Student: The target is bacterial phosphoglycerate kinase, with this sequence: MTTAPHPLMILVAGPYRSGTGDDPALLEANVRAMNETALVLFRAGHLPVTGEALALPLLETAGSGRPGDPLFEEIFHPVAERLLTRCDAVLRIGGPSAGADLMVAQARAQGKDVYTGLADVPAARPTAADASAPQPGRQ

The starting design is an 82-residue minibinder: PTDVELLAAVSSRDLRKAERLEDRLFDFVEKGDEKKIDRVLAEFMKLPNPEAFMKIVIILAEIYGSPLLKRKAEKLLRKILQ

Here is the predicted structure of the unmutated complex.
């Protein structure tokens, strides 16, 4: 039934501010959890992305001083929405987040795959670029 | 409107309101406090786009494995759609 997919672009969606009271250490822990998940997806042959990885540098550049200021509200969620339109799937992780749940709902409405566990994501089939990588006896 | 259009119309401001309601909702779900669950769901129904938010709440109930919350949200969604 299931054939290994070509590499997917997968949005990792989880809480950022939800449940943190905007404590910097808890925000950082949420980003780390998403990045750890992304690394597993990368090693499985996919292209993982997070909205935070793109949005947070933009917020810094725009001069946002804290979560919830007007610049944060302008940039943070819309970045994730634009990113989702380019993704093949969403992997939902972590605890409660209305933002992450909106991403899942939008993905379903757009006909994209939704995964709720890393174990449910099949390893990707090697790409042509991967097939061209140096191999034993080929240098 | 399509589900894509409906969900795209959810503003960051409304989503922030929903986050506060969601935090309370999960506390009451964990405690099994059905009356307070109903009160929070009623607050969701007052948001500008209650259909979108009931769909979000249903996803939340699926992720956290709350059949009670899912049934309540689905009932409210059916009521909106009638």
């Amino acid at each position: 039934m299931t054939t290994a997919p070509h590499p997917l672009m997968i949005l990792v969606a989880g809480p950022y501010r939800s449940g943190t009271g905007d404590d910097p250490a808890l925000l950082e822990a949420n980003v780390r959890a998403m990045n750890e998940t992304a690394l597993v997806l990368f090693r499985a042959g996919h292209l993982p992305v997070t909205g935070e990885a793109l949005a947070l540098p933009l917020l810094e550049t725009a001069g946002s001083g804290r979560p919830g200021d007007p610049l944060f509200e302008e940039i943070f969620h819309p970045v994730a929405e634009r990113l989702l339109t380019r993704c093949d799937a969403v992997l939902r992780i972590g605890g409660p987040s209305a933002g992450a749940d909106l991403m899942v709902a939008q993905a379903r409405a757009q006909g994209k795959d939704v995964y709720t566990g890393l174990a449910d994501v099949p390893a990707a089939r090697p790409t042509a670029a991967d097939a061209s990588a140096p191999q034993p006896g080929r240098q | 409107p399509t589900d894509v259009e409906l969900l795209a119309a959810v503003s960051s401001r409304d989503l922030r309101k929903a986050e506060r309601l969601e935090d309370r909702l999960f506390d009451f779900v964990e405690k099994g406090d059905e009356k307070k669950i109903d009160r929070v769901l009623a607050e969701f129904m007052k948001l500008p786009n209650p259909e979108a938010f009931m769909k979000i709440v249903i996803i939340l109930a699926e992720i956290y494995g709350s059949p009670l919350l899912k049934r309540k949200a689905e009932k409210l969604l059916r009521k909106i759609l009638q």

How does it sit on the target?

Tutor: Every structure here, and every gain, loss or tie, is a computed estimate rather than a measurement. The binder's V4 and L7 in helix 1, with V10 in the following loop, lie along the target helix bearing L102 and A109. Binder helix 2 runs past target E73, H77 and A98. Helix 4 covers target R92, the G94 to P96 loop and the helical face around D101.

Student: Round 1 makes I63→K and Y64→W in helix 4. What happens?

Tutor: I63 rests on target R92, while Y64 covers G95 and P96 and hydrogen-bonds to the backbone of G94 and G95. The variant is expected to be a much weaker binder than the start, which remains the working design. No reliable pose emerges. Lysine may repel R92, but the edits cannot be judged separately.

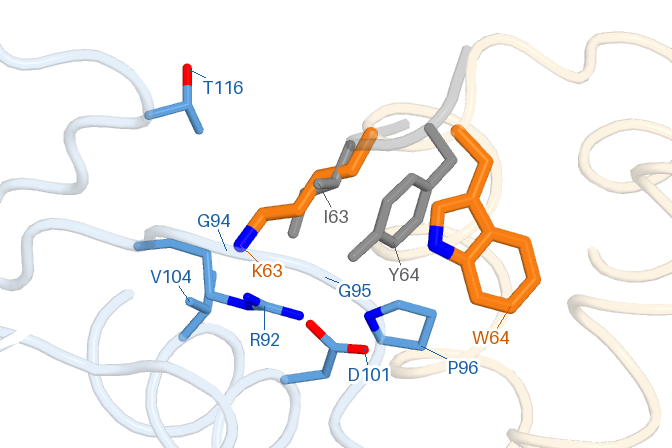
I63→K and Y64→W are overlaid on the earlier pose, with old side chains gray, new ones orange and target residues, including R92, G95 and P96, blue. The close-ups each come from a single predicted structure, whose polar contacts are dashed; the description keeps to bonds found in a majority of the models.

Student: What about L60→K in round 2?

Tutor: L60, in helix 4, lies against target P96 and D101. A much weaker binder is expected, and the edit is dropped. The model cannot place it with confidence. Despite the acidic D101 nearby, a long, charged side chain may be hard to bury here.

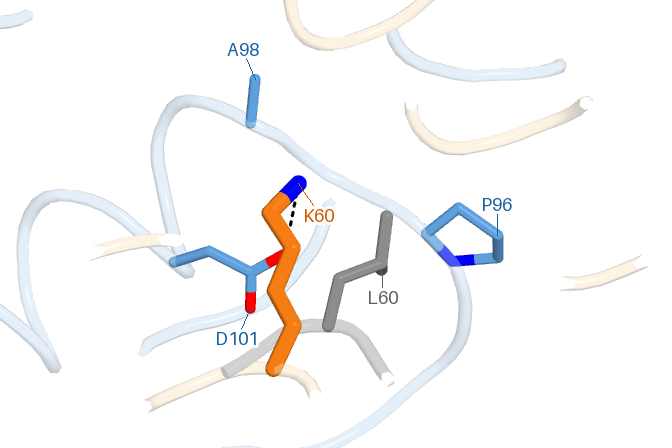
L60→K is shown beside target P96, A98 and D101.

Student: Round 3 tries E19→R in helix 2.

Tutor: E19 touches target A98 and hydrogen-bonds to its backbone and to S18. This variant is expected to bind far more weakly, so E19 stays. There is no dependable pose, though reversing the charge near target R17 could be unfavorable.

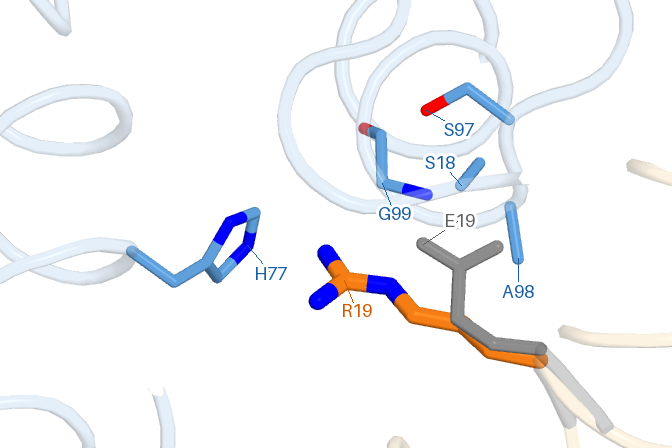
E19→R is overlaid on the earlier pose near target S18 and A98.

Student: How do R16→N and Y64→Q fare in round 4?

Tutor: R16, in helix 2, forms a salt bridge with target E73 but sits near the positive R17. Y64 holds the target's G94 to P96 loop. The pair is expected to give a stronger binder, and both enter the working design. N16 only grazes E73, and Q64 has no steady partner, so new contacts don't explain the gain. Relief of charge repulsion might contribute, but neither edit is isolated.

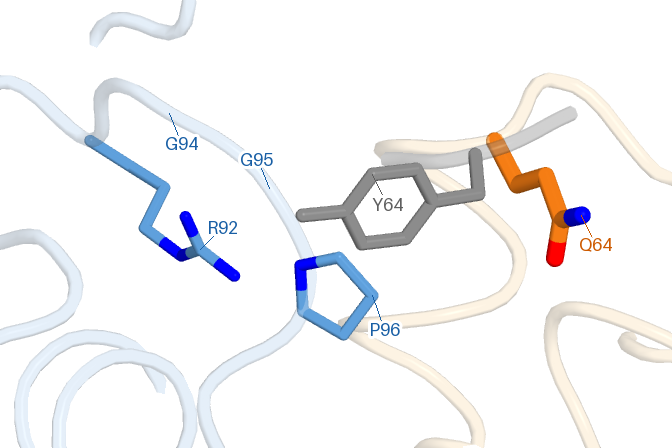
Y64→Q is shown beside target G94, G95 and P96.

Student: And L7→F in round 5?

Tutor: L7, in helix 1, sits against target L102, A105 and Q106. The expectation is a stronger binder, so F7 is carried forward. It meets the same residues, and its larger ring probably covers this mostly nonpolar patch more fully. Among other shifts, binder Q64 gains a hydrogen bond to the target's G94 backbone, while binder I59 leaves target R108.

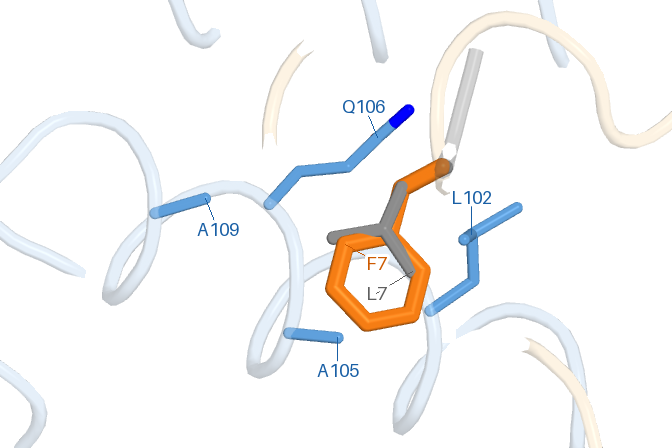
L7→F appears with target L102, A105 and Q106.

Student: Round 6 combines D23→A and Q64→K.

Tutor: D23, in helix 2, brushes target S18 and G19, while Q64 bonds to G94 and rests on G95 and P96. This is expected to be a weaker binder, and neither edit is kept. A23 skims target P96, and K64 finds no lasting contact. Losing the hold on that loop may matter, though either edit could be responsible.

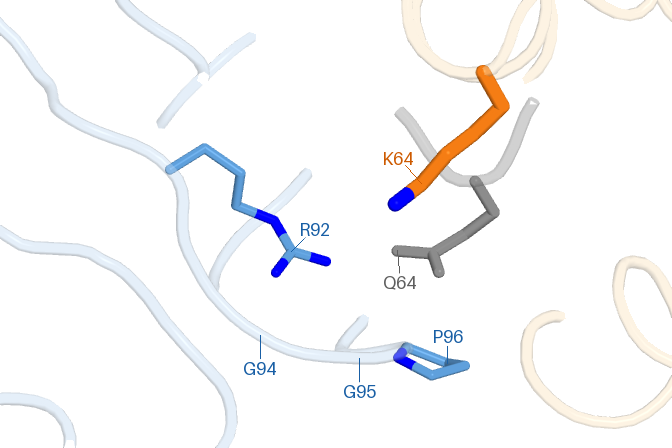
Q64→K appears with target R92, G94, G95 and P96.

Student: What does L15→Q do in round 7?

Tutor: L15, in helix 2, nestles among target H77, A98, G99 and L102. Glutamine is expected to make a much weaker binder, so leucine stays. No trustworthy pose results. The likely cost is putting a polar amide into a largely nonpolar hollow.

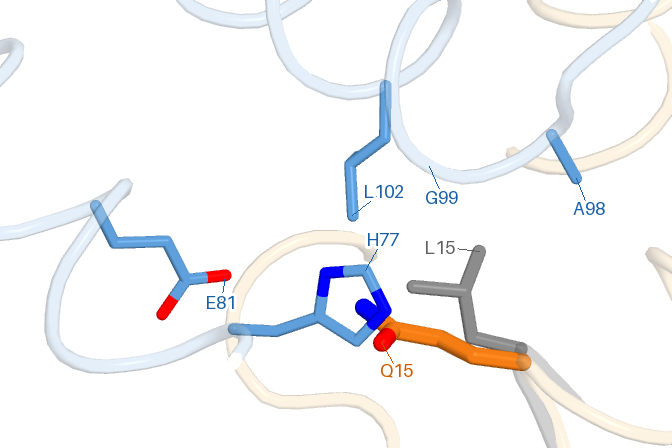
L15→Q is overlaid on the earlier pose among target H77, A98, G99 and L102.

Student: Round 8 pairs V4→E with E19→M.

Tutor: V4 touches target A109, and E19 bonds to S18 and the A98 backbone. Expected binding is far weaker, and the pair is set aside. Its placement is uncertain. A charge against A109 or the loss of those hydrogen bonds could each play a part.

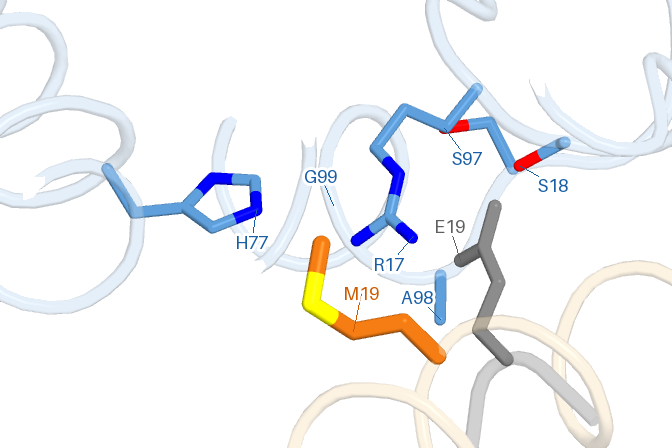
E19→M is overlaid on the earlier pose near target R17, S18 and A98.

Student: What about E19→W and Q64→M in round 9?

Tutor: Both old residues make hydrogen bonds, E19 to target S18 and A98, and Q64 to G94. The variant is expected to be about as strong a binder as the working design, which stands. W19 leans on target R17 and S18, M64 has no stable contact, and binder N16 gains a bond to R17. The new contacts may offset the lost ones.

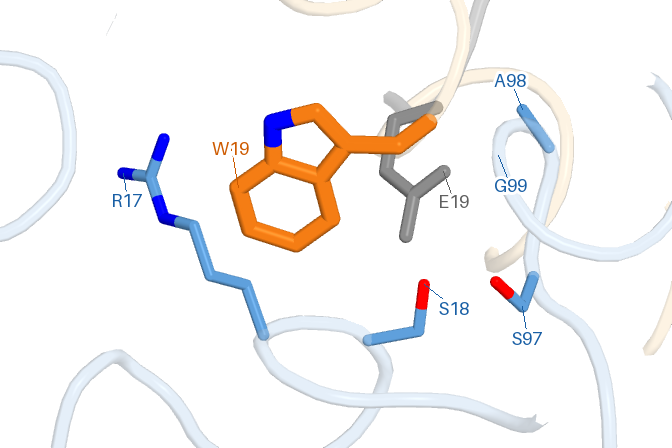
E19→W is shown with target R17, S18 and A98.

Student: Round 10 makes L15→D.

Tutor: L15 fills the space between target H77, A98, G99 and L102. A far weaker binder is expected, so the edit is discarded. As with glutamine, no convincing pose appears. Aspartate presumably gives up nonpolar packing, and its charge is costly to remove from water.

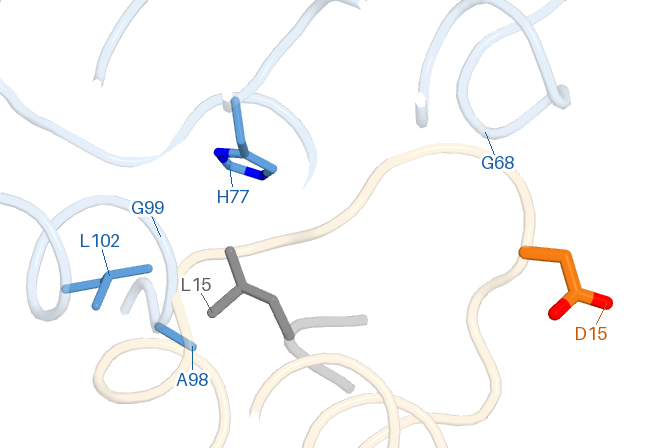
L15→D is overlaid on the earlier pose among target H77, A98, G99 and L102.

Student: How does E22→Q fare in round 11?

Tutor: E22, in helix 2, lies on target S97 and A98 and bonds to their backbone, close to the negative D101. Binding is expected to be essentially unchanged, and E22 remains. Q22 keeps both bonds and also meets target P96. This suggests that the backbone accepts either polar group, and that the nearby like charge costs little.

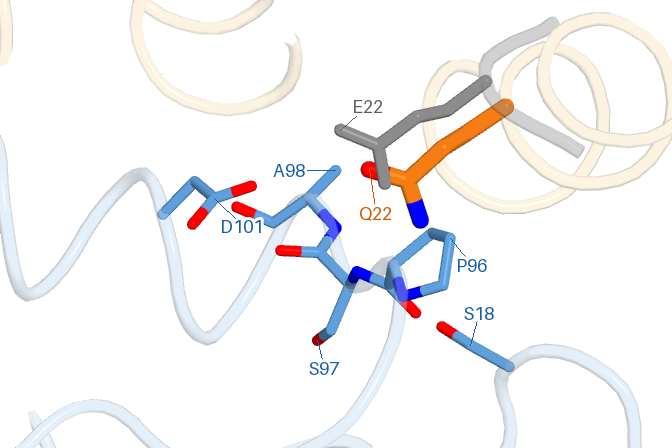
E22→Q is shown with target P96, S97, A98 and D101.

Student: And L60→G in round 12?

Tutor: In the working design, L60 touches target P96. The variant is expected to be a stronger binder, and G60 is adopted. Glycine hardly reaches target D101, but binder I56 now meets target A98 and binder D23 meets target S18, while E19 loses its bonds to S18 and A98. Removing bulk may let the helices settle differently, which would also fit lysine's poor showing.

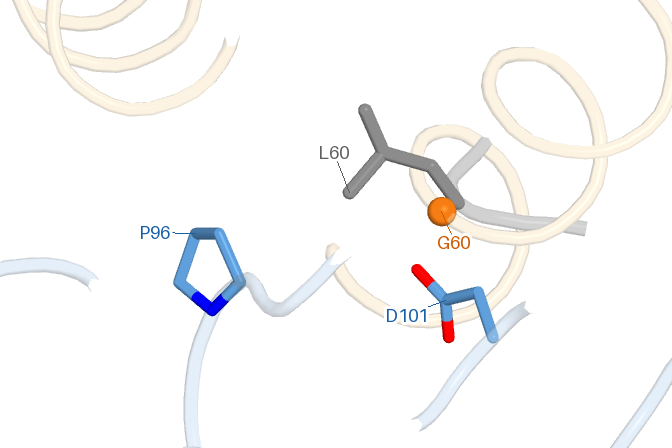
L60→G appears beside target P96 and D101.

Student: Round 13 brings F7→Q and D23→T.

Tutor: F7 covers target L102, A105 and Q106, while D23 touches S18 and bonds to the G19 backbone. Together the edits are expected to yield a much weaker binder, and both are dropped. Q7 and T23 make only glancing contacts, and binder V10 loses target L102. Uncovering that nonpolar patch is a plausible cause, although T23 may share the blame.

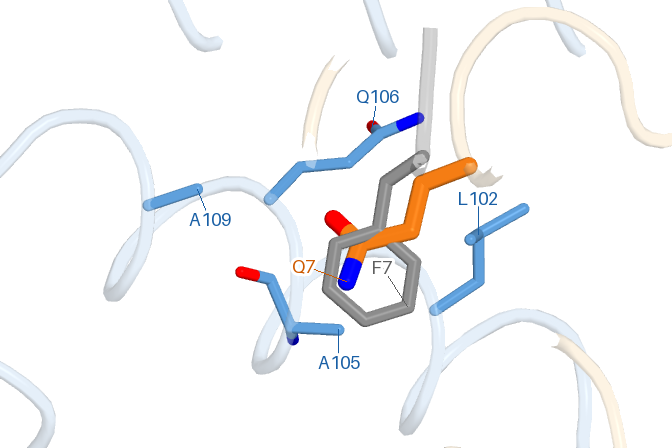
F7→Q appears with target L102, A105, Q106 and A109.

Student: What do D23→F and Q64→H do in round 14?

Tutor: D23 engages target S18 and G19, and Q64 the G94 to P96 loop. A binder of similar strength is expected, so the working design holds. F23 rests on G19, and H64 on G95 and P96, without the old backbone bonds. Binder E22 also loses its bonds to target S97 and A98, while E19 gains bonds to both, perhaps compensating.

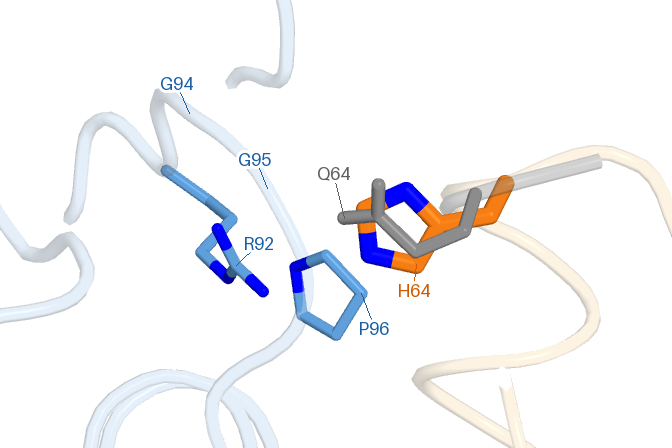
Q64→H is shown beside target G94, G95 and P96.

Student: Round 15 tries E19→L.

Tutor: E19 now touches target A98 and bonds to the G99 backbone. The variant is expected to be neither stronger nor weaker as a binder, and E19 is retained. L19 lies against target R17 and S18, which gain hydrogen bonds from binder N16 and E22, respectively. In this setting the acid seems replaceable.

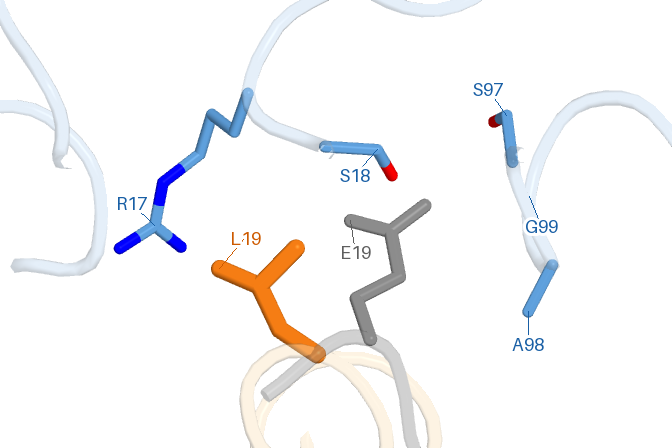
E19→L is shown with target R17, S18, A98 and G99.

Student: What about V10→I in round 16?

Tutor: V10 reaches from its loop to target L102. Expected binding stays about level, so valine remains. Isoleucine touches the same residue, and its extra carbon apparently adds little.

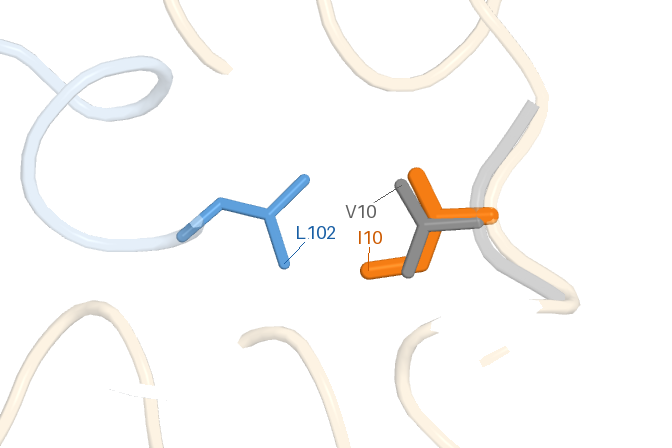
V10→I appears beside target L102.

Student: Round 17 combines E19→P and I56→L.

Tutor: E19 contacts target A98 and G99, and I56, in helix 4, sits on A98 and L102. This is expected to be a far weaker binder, and it is not kept. The model settles on no clear pose. Proline could disrupt helix 2, but an effect of reshaping position 56 cannot be excluded.

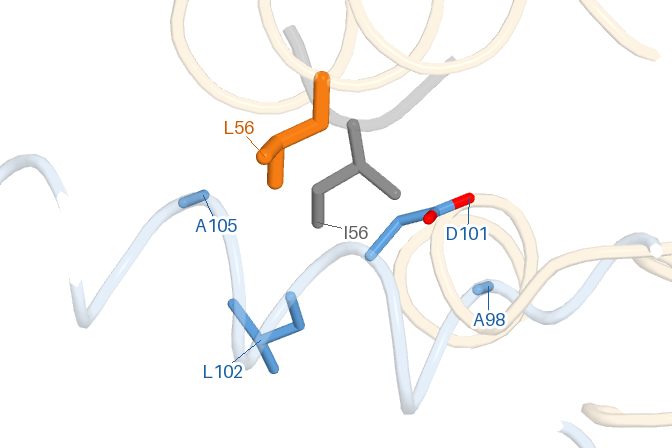
I56→L is overlaid on the earlier pose near target A98, D101 and L102.

Student: How do L15→K and F26→I fare in round 18?

Tutor: L15 sits among target H77, A98, G99 and L102, and F26, further along helix 2, rests on P96. The pair is expected to make a weaker binder, so both are dropped. I26 still meets P96. K15 keeps H77 and L102 and forms a salt bridge with target E81, but loses A98 and G99. The bridge may not repay the lost packing, though the smaller I26 could also contribute.

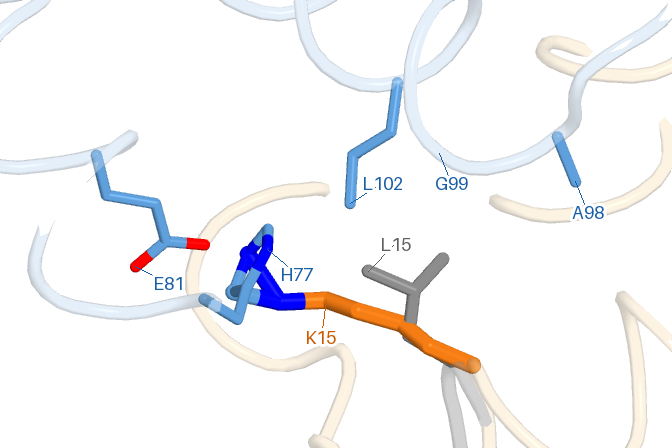
L15→K is shown among target H77, E81, A98 and L102.

Student: Which design ranks highest overall?

Tutor: The one carrying L7→F, R16→N, L60→G and Y64→Q. Its interface is confidently modelled, and it is expected to be a much stronger binder than the start. Its sequence is: PTDVELFAAVSSRDLNKAERLEDRLFDFVEKGDEKKIDRVLAEFMKLPNPEAFMKIVIIGAEIQGSPLLKRKAEKLLRKILQ

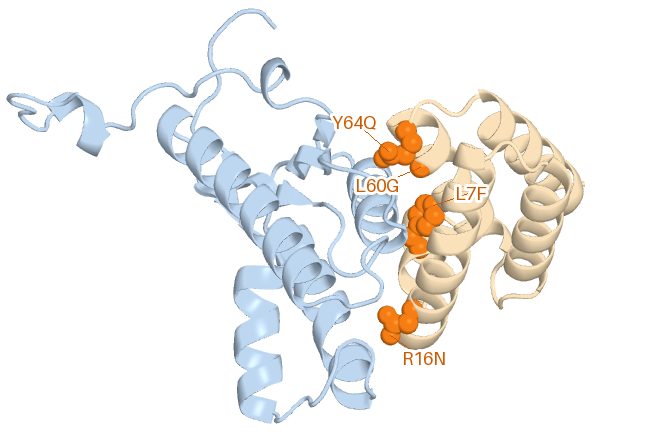
The whole final complex shows the target in pale blue and the binder in pale orange, with side chains that differ from the start as orange spheres.

Student: What does this target want from a binder?

Tutor: The predictions favor nonpolar cover around target A98, L102 and A105: leucine at binder position 15, phenylalanine at 7 and valine or isoleucine at 10, with I56 and I59 alongside. At 60 they prefer glycine to leucine or lysine. Binder F26 and I63 cover target P96 and R92, though neither is tested alone.

Glutamate or glutamine at binder position 22 suits the backbone of target S97 and A98. Binder N16 and Q64 are favored as a pair, and position 19 tolerates glutamate, leucine or, in one combination, tryptophan.

The predictions argue against polar or charged residues at binder position 15, arginine at 19 and lysine at 60. With less certainty, because the edits come in pairs, they also discourage glutamine at 7, proline at 19 and lysine at 63 or 64.